# Editing a minibinder against a DUF433 protein

The target is a DUF433 domain-containing protein from Actinomycetes.

Target sequence: MPFVGVIEAYVLRALRDAGMTLAAIDKAAAIVRKEFDDPYALARRRIATDGVNLFVKLADESLVRAHDEQRAIPEVLRDHLRFIEWATDDTPARLHLRTFPKTADVIIDPRFGWGAPVLESTKIRVADIVGLWKTGEAMTDVADEYDLDVRVVEDIIRAATPATAAA

Starting binder sequence: SDEWKRQLEILPENAEIIFGGPDFFVEFLEYVSRHYGIDVEEFFRGKREEYRRKRAEVADDPVRAARYDDTIELIDYALRELARRRAQ

Predicted structure:
């Protein structure tokens, strides 16, 4: 249940990033849940296919236009939704956090880290890495503590603390 | 359930990593309250008290103490924002 909620929140954020207002999103989500006959429709594999097309249609009907002149709403949605891995029963299995680069791939997966964000390769919790850095430890010392390439630690810190990292 | 409790326990500590900031965390809690009917304010008042107790247990461990302090601060912010938005 709670992992389903994380996936739903991610889908809602993707719609916001695509340029939909909160009001349009709430209305569209209700229609999608009814159309799919599933209260968890936002967290099902179908959201990344039929769901994208339905959201685009509902956005057009509500006169919500994409303000991003460079990308259409379905392109933005699909770009976000490809970070969800689906199980064979069409439930969500894993989320890759898109703000982290592939070189420091961070996932949420209920099987690891008690569902907290972990580095995919080592299953080390990102909060532990960031927490050690915040005590004033040099990135090289953090990397040594966790047996990581210092560039991976740098990528994690930059993505996890964008305001602090002055990105 | 244990999965439900586990997930809620990790959210405040990981909010910046998952949500990118405290305002999106508050929006998620509103969504959870509205869609699932969970009294998130009651839940997080209880978690705040629990974290205050855990913070006291690690007073001589600066790393863990600071993590609890950050988490308690986030919960305080969320409870204030939820109350403010409910009054609108």
């Amino acid at each position: 249940m709670p992992f389903v909620g994380v996936i739903e929140a991610y889908v809602l954020r993707a719609l916001r990033d695509a340029g939909m207002t909160l009001a349009a999103i709430d209305k569209a989500a209700a229609i999608v849940r009814k159309e799919f006959d599933d209260p968890y429709a936002l967290a099902r594999r179908r959201i990344a296919t039929d769901g994208v097309n339905l959201f685009v249609k509902l956005a057009d009907e509500s006169l919500v236009r994409a303000h991003d002149e460079q990308r259409a709403i379905p392109e933005v949605l699909r770009d976000h939704l490809r970070f969800i891995e689906w199980a064979t029963d069409d439930t969500p299995a894993r989320l890759h956090l898109r703000t982290f680069p592939k070189t420091a791939d961070v996932i949420i997966d209920p099987r690891f880290g008690w569902g907290a964000p972990v580095l995919e390769s080592t299953k080390i919790r990102v909060a532990d890495i960031v927490g050690l850095w915040k005590t004033g430890e040099a990135m090289t010392d953090v990397a040594d503590e966790y047996d990581l390439d210092v560039r991976v630690v740098e990528d994690i810190i930059r993505a996890a603390t964008p305001a602090t990292a002055a990105a | 359930s244990d999965e439900w409790k586990r997930q809620l326990e990790i959210l405040p500590e990981n909010a910046e990593i998952i949500f990118g900031g405290p305002d999106f965390f508050v929006e998620f809690l509103e969504y959870v309250s509205r869609h699932y009917g969970i009294d998130v304010e009651e839940f997080f008042r209880g978690k705040r008290e629990e974290y205050r107790r855990k913070r006291a247990e690690v007073a001589d461990d600066p790393v863990r103490a600071a993590r609890y302090d950050d988490t308690i601060e986030l919960i305080d912010y969320a409870l204030r924002e939820l109350a403010r938005r409910r009054a609108q």

All structures and binding effects described here are computed rather than measured.

## Ile10 to Val and Ala66 to Ile

The binder's Ile10 rests on the target's Ala116, while Ala66 makes no lasting contact. What follows from shrinking one and enlarging the other?

Prediction: Affinity increases, and this variant becomes the parent, the base for further edits. Val10 still touches Ala116, and Ile66 reaches the target's Lys134 and Thr135. That added packing may help, though neither edit is tested alone.

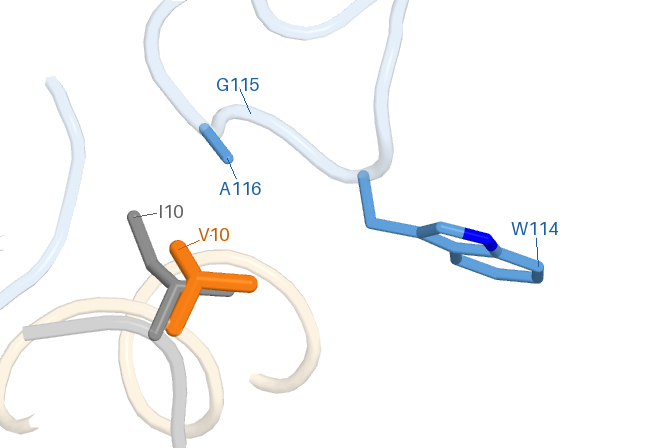
Ile10 to Val beside the target's Trp114, Gly115 and Ala116, with the old side chain gray, the new one orange and target residues blue. Each close-up shows one of several predicted models, with close polar atoms joined by dashes; the text counts only contacts that most of the models share.

## Val10 to Phe and Ile17 to Trp

Val10 touches the target's Ala116, and Ile17 sits against its Phe100, Pro117, Val126 and Ala127. How do aromatic rings fare here?

Prediction: Affinity decreases. Phe10 only grazes the target, Trp17 trades Phe100 for Ala160, and the binder shifts position. One or both rings may be too bulky.

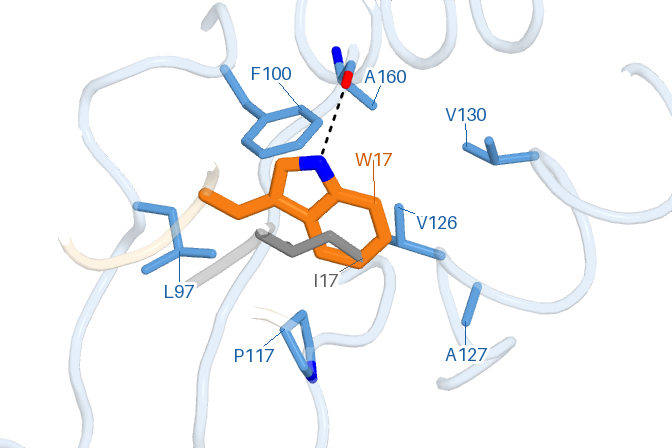
Ile17 to Trp, with the target's Phe100, Pro117, Val126, Ala127 and Ala160.

## Phe19 to Trp and Tyr31 to Leu

Phe19 lies on the target's Ala9 and hydrogen-bonds through its backbone to Arg13. Tyr31 touches the target's Leu12 and hydrogen-bonds to Arg33. What does this pair of edits do?

Prediction: The pair decreases affinity. Trp19 packs against Ala9 and Arg13 without the backbone bond. Leu31 contacts Leu12, Leu22 and Ile25 but has no hydroxyl for Arg33. The lost bonds may outweigh the new packing.

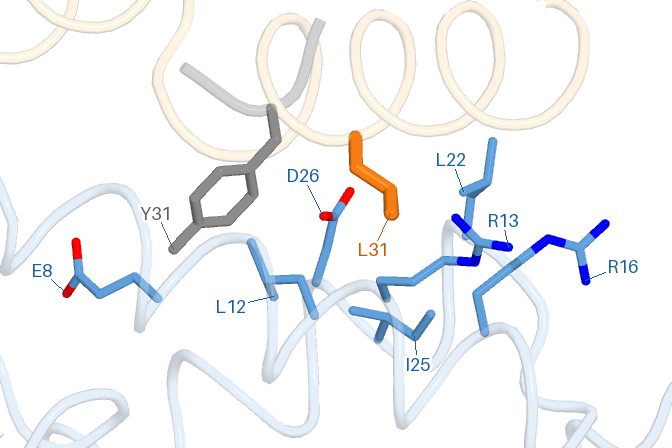
Tyr31 to Leu, with the target's Leu12, Leu22 and Ile25.

## Phe19 to Ile and Leu29 to Thr

Phe19 again starts against the target's Ala9 and Arg13, while Leu29 has no stable target contact. Do smaller side chains make a difference?

Prediction: Affinity decreases here. Ile19 keeps both interactions and Thr29 stays off the target, so their contacts do not explain the result.

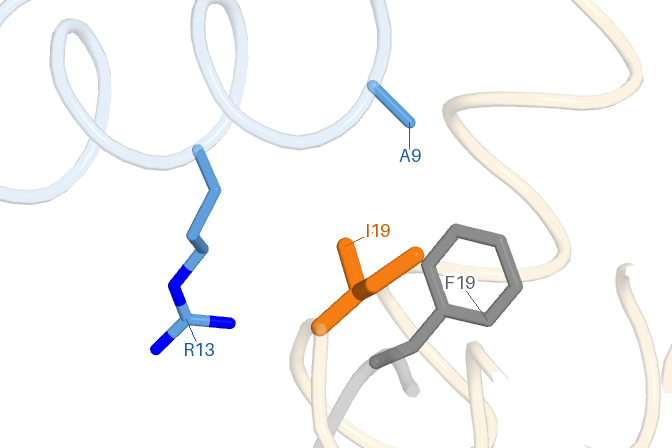
Phe19 to Ile, with the target's Ala9 and Arg13.

## Arg67 to Trp

In helix 4, Arg67 touches the target's Ala127 and forms a salt bridge with Asp128. How does a large neutral ring compare?

Prediction: With tryptophan, affinity decreases. Trp67 finds no lasting contact, suggesting that the charge pair is worth more here than hydrophobic bulk.

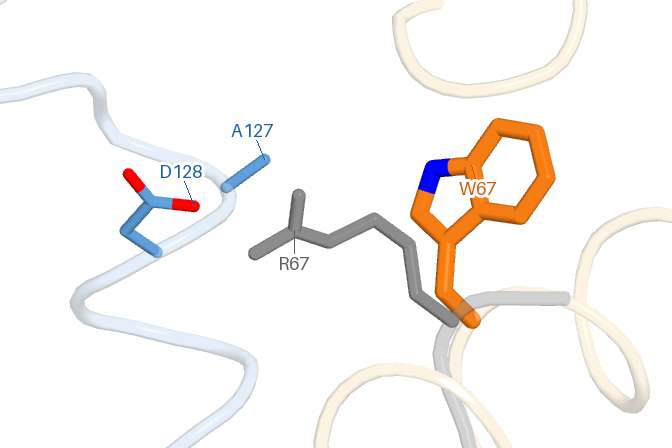
Arg67 to Trp, with the target's Ala127 and Asp128.

## Ile18 to Leu

Ile18 nestles against the target's Ile108 and Pro117. What happens when the side chain's branch moves by one carbon?

Prediction: Affinity decreases relative to the parent. Leu18 keeps Ile108 but exchanges Pro117 for Val6. This patch seems to favor isoleucine's shape.

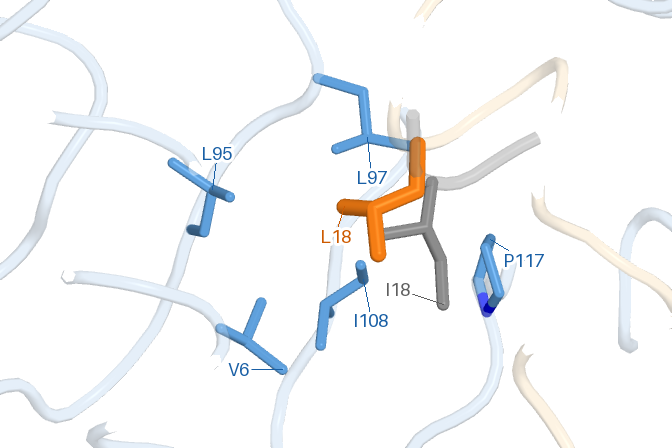
Ile18 to Leu, with the target's Val6, Ile108 and Pro117.

## Leu29 to Lys

Leu29, in helix 2, makes no regular contact with the target. What does a charge do there?

Prediction: Affinity decreases sharply, and the complex cannot be modelled with confidence. Leu29 may support the binder's own fold, which would also fit the earlier threonine variant, but this is only an inference.

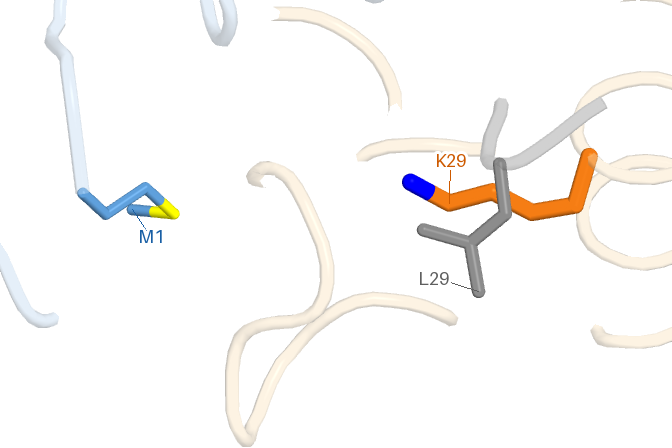
Leu29 to Lys, with the target's Met1.

## His35 to Asn

His35 hydrogen-bonds to the target's Asp26 and Arg33. How does a small amide compare with the ring?

Prediction: Affinity increases, making this the new parent. Asn35 keeps both bonds, perhaps with better geometry, since an amide can both donate and accept. Elsewhere, the binder's Trp4 moves from the target's Pro2 to Glu8, so the cause may not be local.

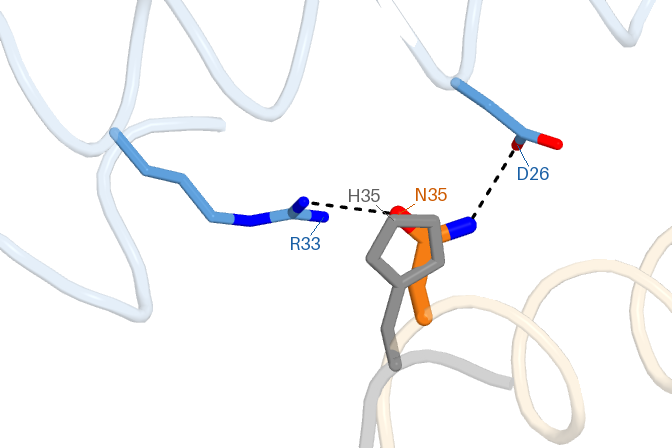
His35 to Asn, with the target's Asp26 and Arg33.

## Tyr36 to Pro

Tyr36 packs against the target's Glu8 and hydrogen-bonds to Glu8, Arg33 and the backbone of Pro39. What is the effect of proline?

Prediction: A large decrease in affinity follows. Pro36 holds none of these contacts. It cannot supply tyrosine's hydrogen bonds and may also distort helix 2.

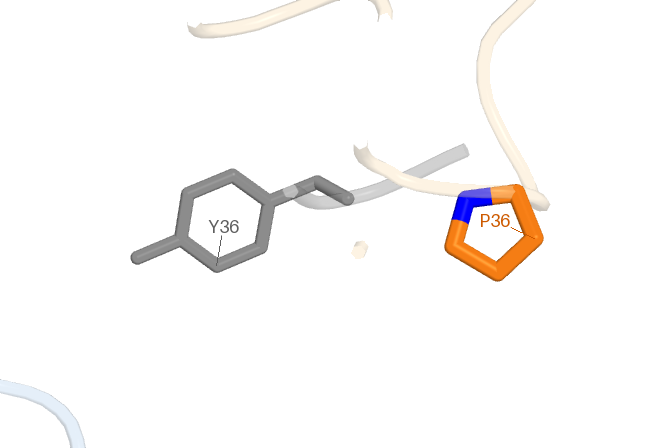
Tyr36 to Pro, with the old binder laid onto the new pose and no target residue near enough to draw.

## Glu27 to Lys and Val63 to Ile

Glu27 forms a salt bridge with the target's Arg16 and touches Leu22. Val63 rests on the target's Gly131 and Leu132. What comes of reversing a charge and adding a carbon?

Prediction: Affinity decreases steeply. Ile63 keeps the same partners, while Lys27 puts a positive charge beside Arg16. Repulsion is the likelier cause, though the edits are not separated.

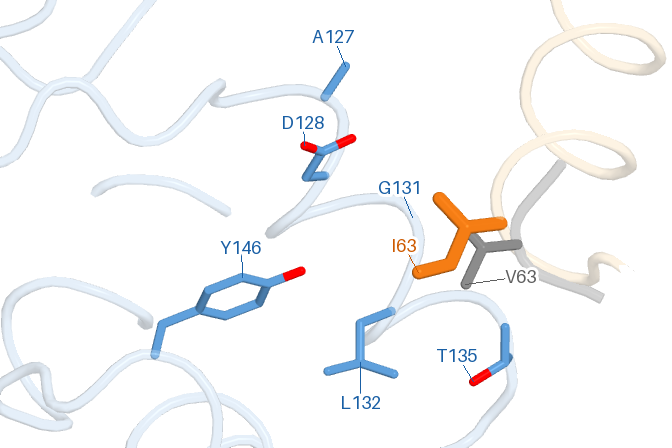
Val63 to Ile, with the target's Gly131, Leu132 and Thr135.

## Glu27 to Asn

The parent's Glu27 contacts the target's Arg16 and Leu22. How does a shorter, neutral side chain do?

Prediction: This edit decreases affinity. Asn27 retains Leu22 but loses Arg16, which suggests that the salt bridge itself contributes.

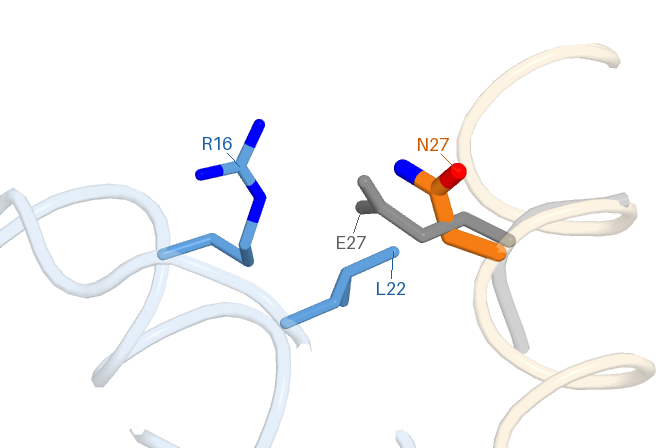
Glu27 to Asn, with the target's Arg16 and Leu22.

## Gln7 to Ser and Pro12 to Ala

Gln7 hydrogen-bonds to the backbone of the target's Pro2 and touches Phe3 and Gly5. Pro12 has no persistent target contact. What do these two edits in helix 1 bring?

Prediction: Affinity increases greatly, and the variant takes over as parent. Ser7 bonds to the backbones of both Pro2 and Gly5, while Ala12 stays off the target. The binder's Val10 gains the target's Gly115, and Leu11 gains Val6 and Ala9. Serine may allow a closer approach and alanine a more regular helix, but their shares are unknown.

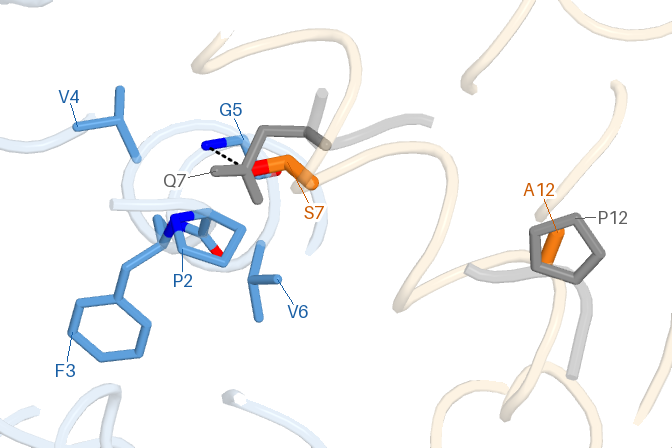
Gln7 to Ser and Pro12 to Ala, with the target's Pro2 through Val6.

## Leu11 to Ala and Glu16 to Ser

Leu11 now lies against the target's Val6 and Ala9. Glu16 forms a salt bridge with the target's Lys134 and touches Thr161. What if both are shortened?

Prediction: Together the edits strongly decrease affinity. Ala11 loses contact, and Ser16 only brushes the target's Ala160. The missing packing, the missing charge pair or both could be responsible.

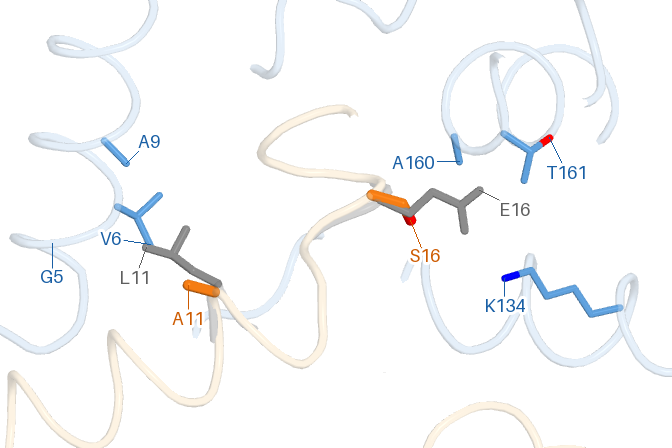
Leu11 to Ala and Glu16 to Ser, with the target's Val6, Ala9, Lys134, Ala160 and Thr161.

## Ser7 to Arg and Phe24 to Val

Ser7 bonds to the target's backbone at Pro2 and Gly5, and Phe24 covers its Leu12 and Arg13. How does the binder respond to lengthening one and shortening the other?

Prediction: Affinity decreases. Arg7 touches Pro2 without either hydrogen bond, and Val24 scarcely reaches Arg13. The binder shifts, and its Trp4 leaves the target's Gly5, Glu8 and Tyr40. Either edit could unsettle the fit.

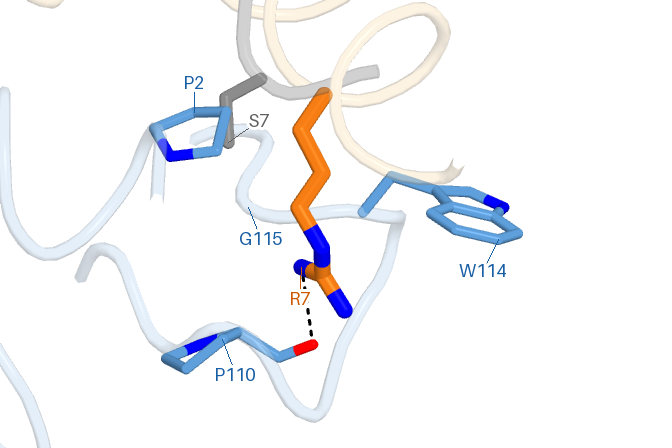
Ser7 to Arg, with the old binder laid onto the new pose, near the target's Pro2, Trp114 and Gly115.

## Ile66 to Arg

Ile66 leans on the target's Lys134 and Thr135. What does a positive charge do here?

Prediction: Affinity is essentially unchanged, and the parent is kept. Arg66 loses Thr135 but still packs against Lys134 despite their like charges. Its long, flexible chain may make the charge tolerable.

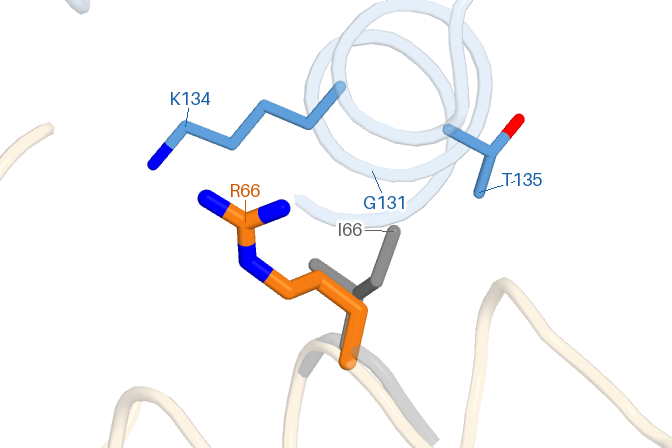
Ile66 to Arg, with the target's Gly131, Lys134 and Thr135.

## Ser7 to Met

Ser7 has its hydrogen bonds to the target's Pro2 and Gly5. How does a flexible hydrophobic side chain compare?

Prediction: Methionine decreases affinity. Met7 touches both residues but bonds to neither, and the binder's Val10 and Leu11 lose the target's Gly115 and Val6, respectively. A small polar residue seems to suit this spot better.

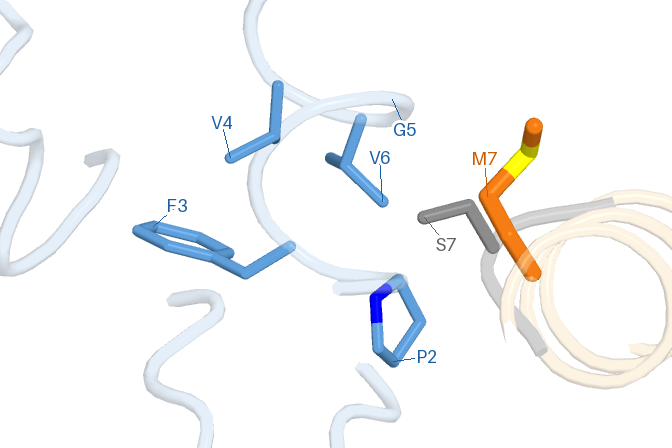
Ser7 to Met, with the target's Pro2 through Val6.

## Trp4 to Glu and Phe24 to Leu

Trp4 spreads over the target's Gly5, Glu8 and Tyr40, while Phe24 meets Leu12 and Arg13. What results from replacing both rings?

Prediction: The decrease in affinity is large. Glu4 hardly touches Tyr40, and Leu24 keeps only Arg13. Both give up packing, so neither can be blamed alone.

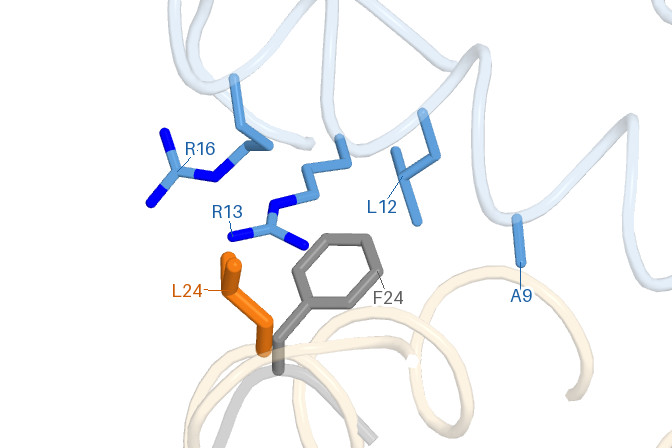
Phe24 to Leu, with the target's Ala9, Leu12, Arg13 and Arg16.

## The resulting design

The best design carries Gln7 to Ser, Ile10 to Val, Pro12 to Ala, His35 to Asn and Ala66 to Ile. Its predicted affinity is far above that of the starting binder, and its interface is modelled with confidence.

Final binder sequence: SDEWKRSLEVLAENAEIIFGGPDFFVEFLEYVSRNYGIDVEEFFRGKREEYRRKRAEVADDPVRAIRYDDTIELIDYALRELARRRAQ

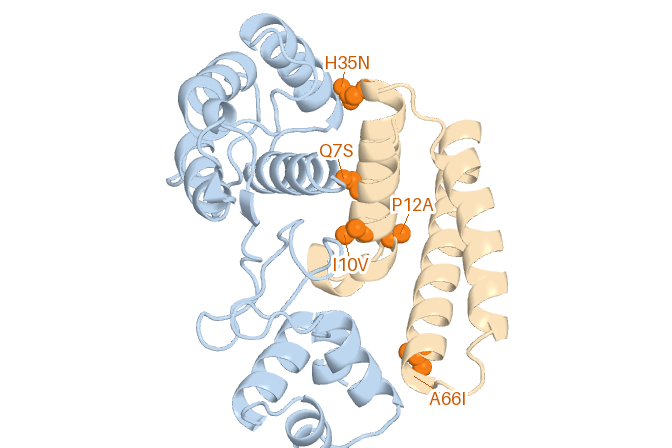
The whole final complex, with the target pale blue, the binder pale orange and side chains that differ from the start as orange spheres.

## What this target wants

In the binder's helix 1, the predictions favor small, polar Ser7 against the target's backbone at Pro2 and Gly5, and Ile18 against Ile108 and Pro117. Paired edits give less certain support for aromatic Trp4 and Phe19, aliphatic Val10, Leu11 and Ile17, and acidic Glu16 facing the target's Lys134.

In helix 2, they favor acidic Glu27 opposite the target's Arg16, and the hydrogen bonds of Asn35 and Tyr36 around its Glu8, Asp26 and Arg33. The rings of the binder's Phe24 and Tyr31 also appear useful, though neither is tested alone. In helix 4, they favor basic Arg67 opposite the target's Asp128, while binder position 66 accepts isoleucine or arginine.

The predictions argue against breaking these salt bridges, placing long side chains at binder position 7 or proline at 36, and putting large rings at both 10 and 17. They also argue against a charge at Leu29, which seems to matter even without touching the target.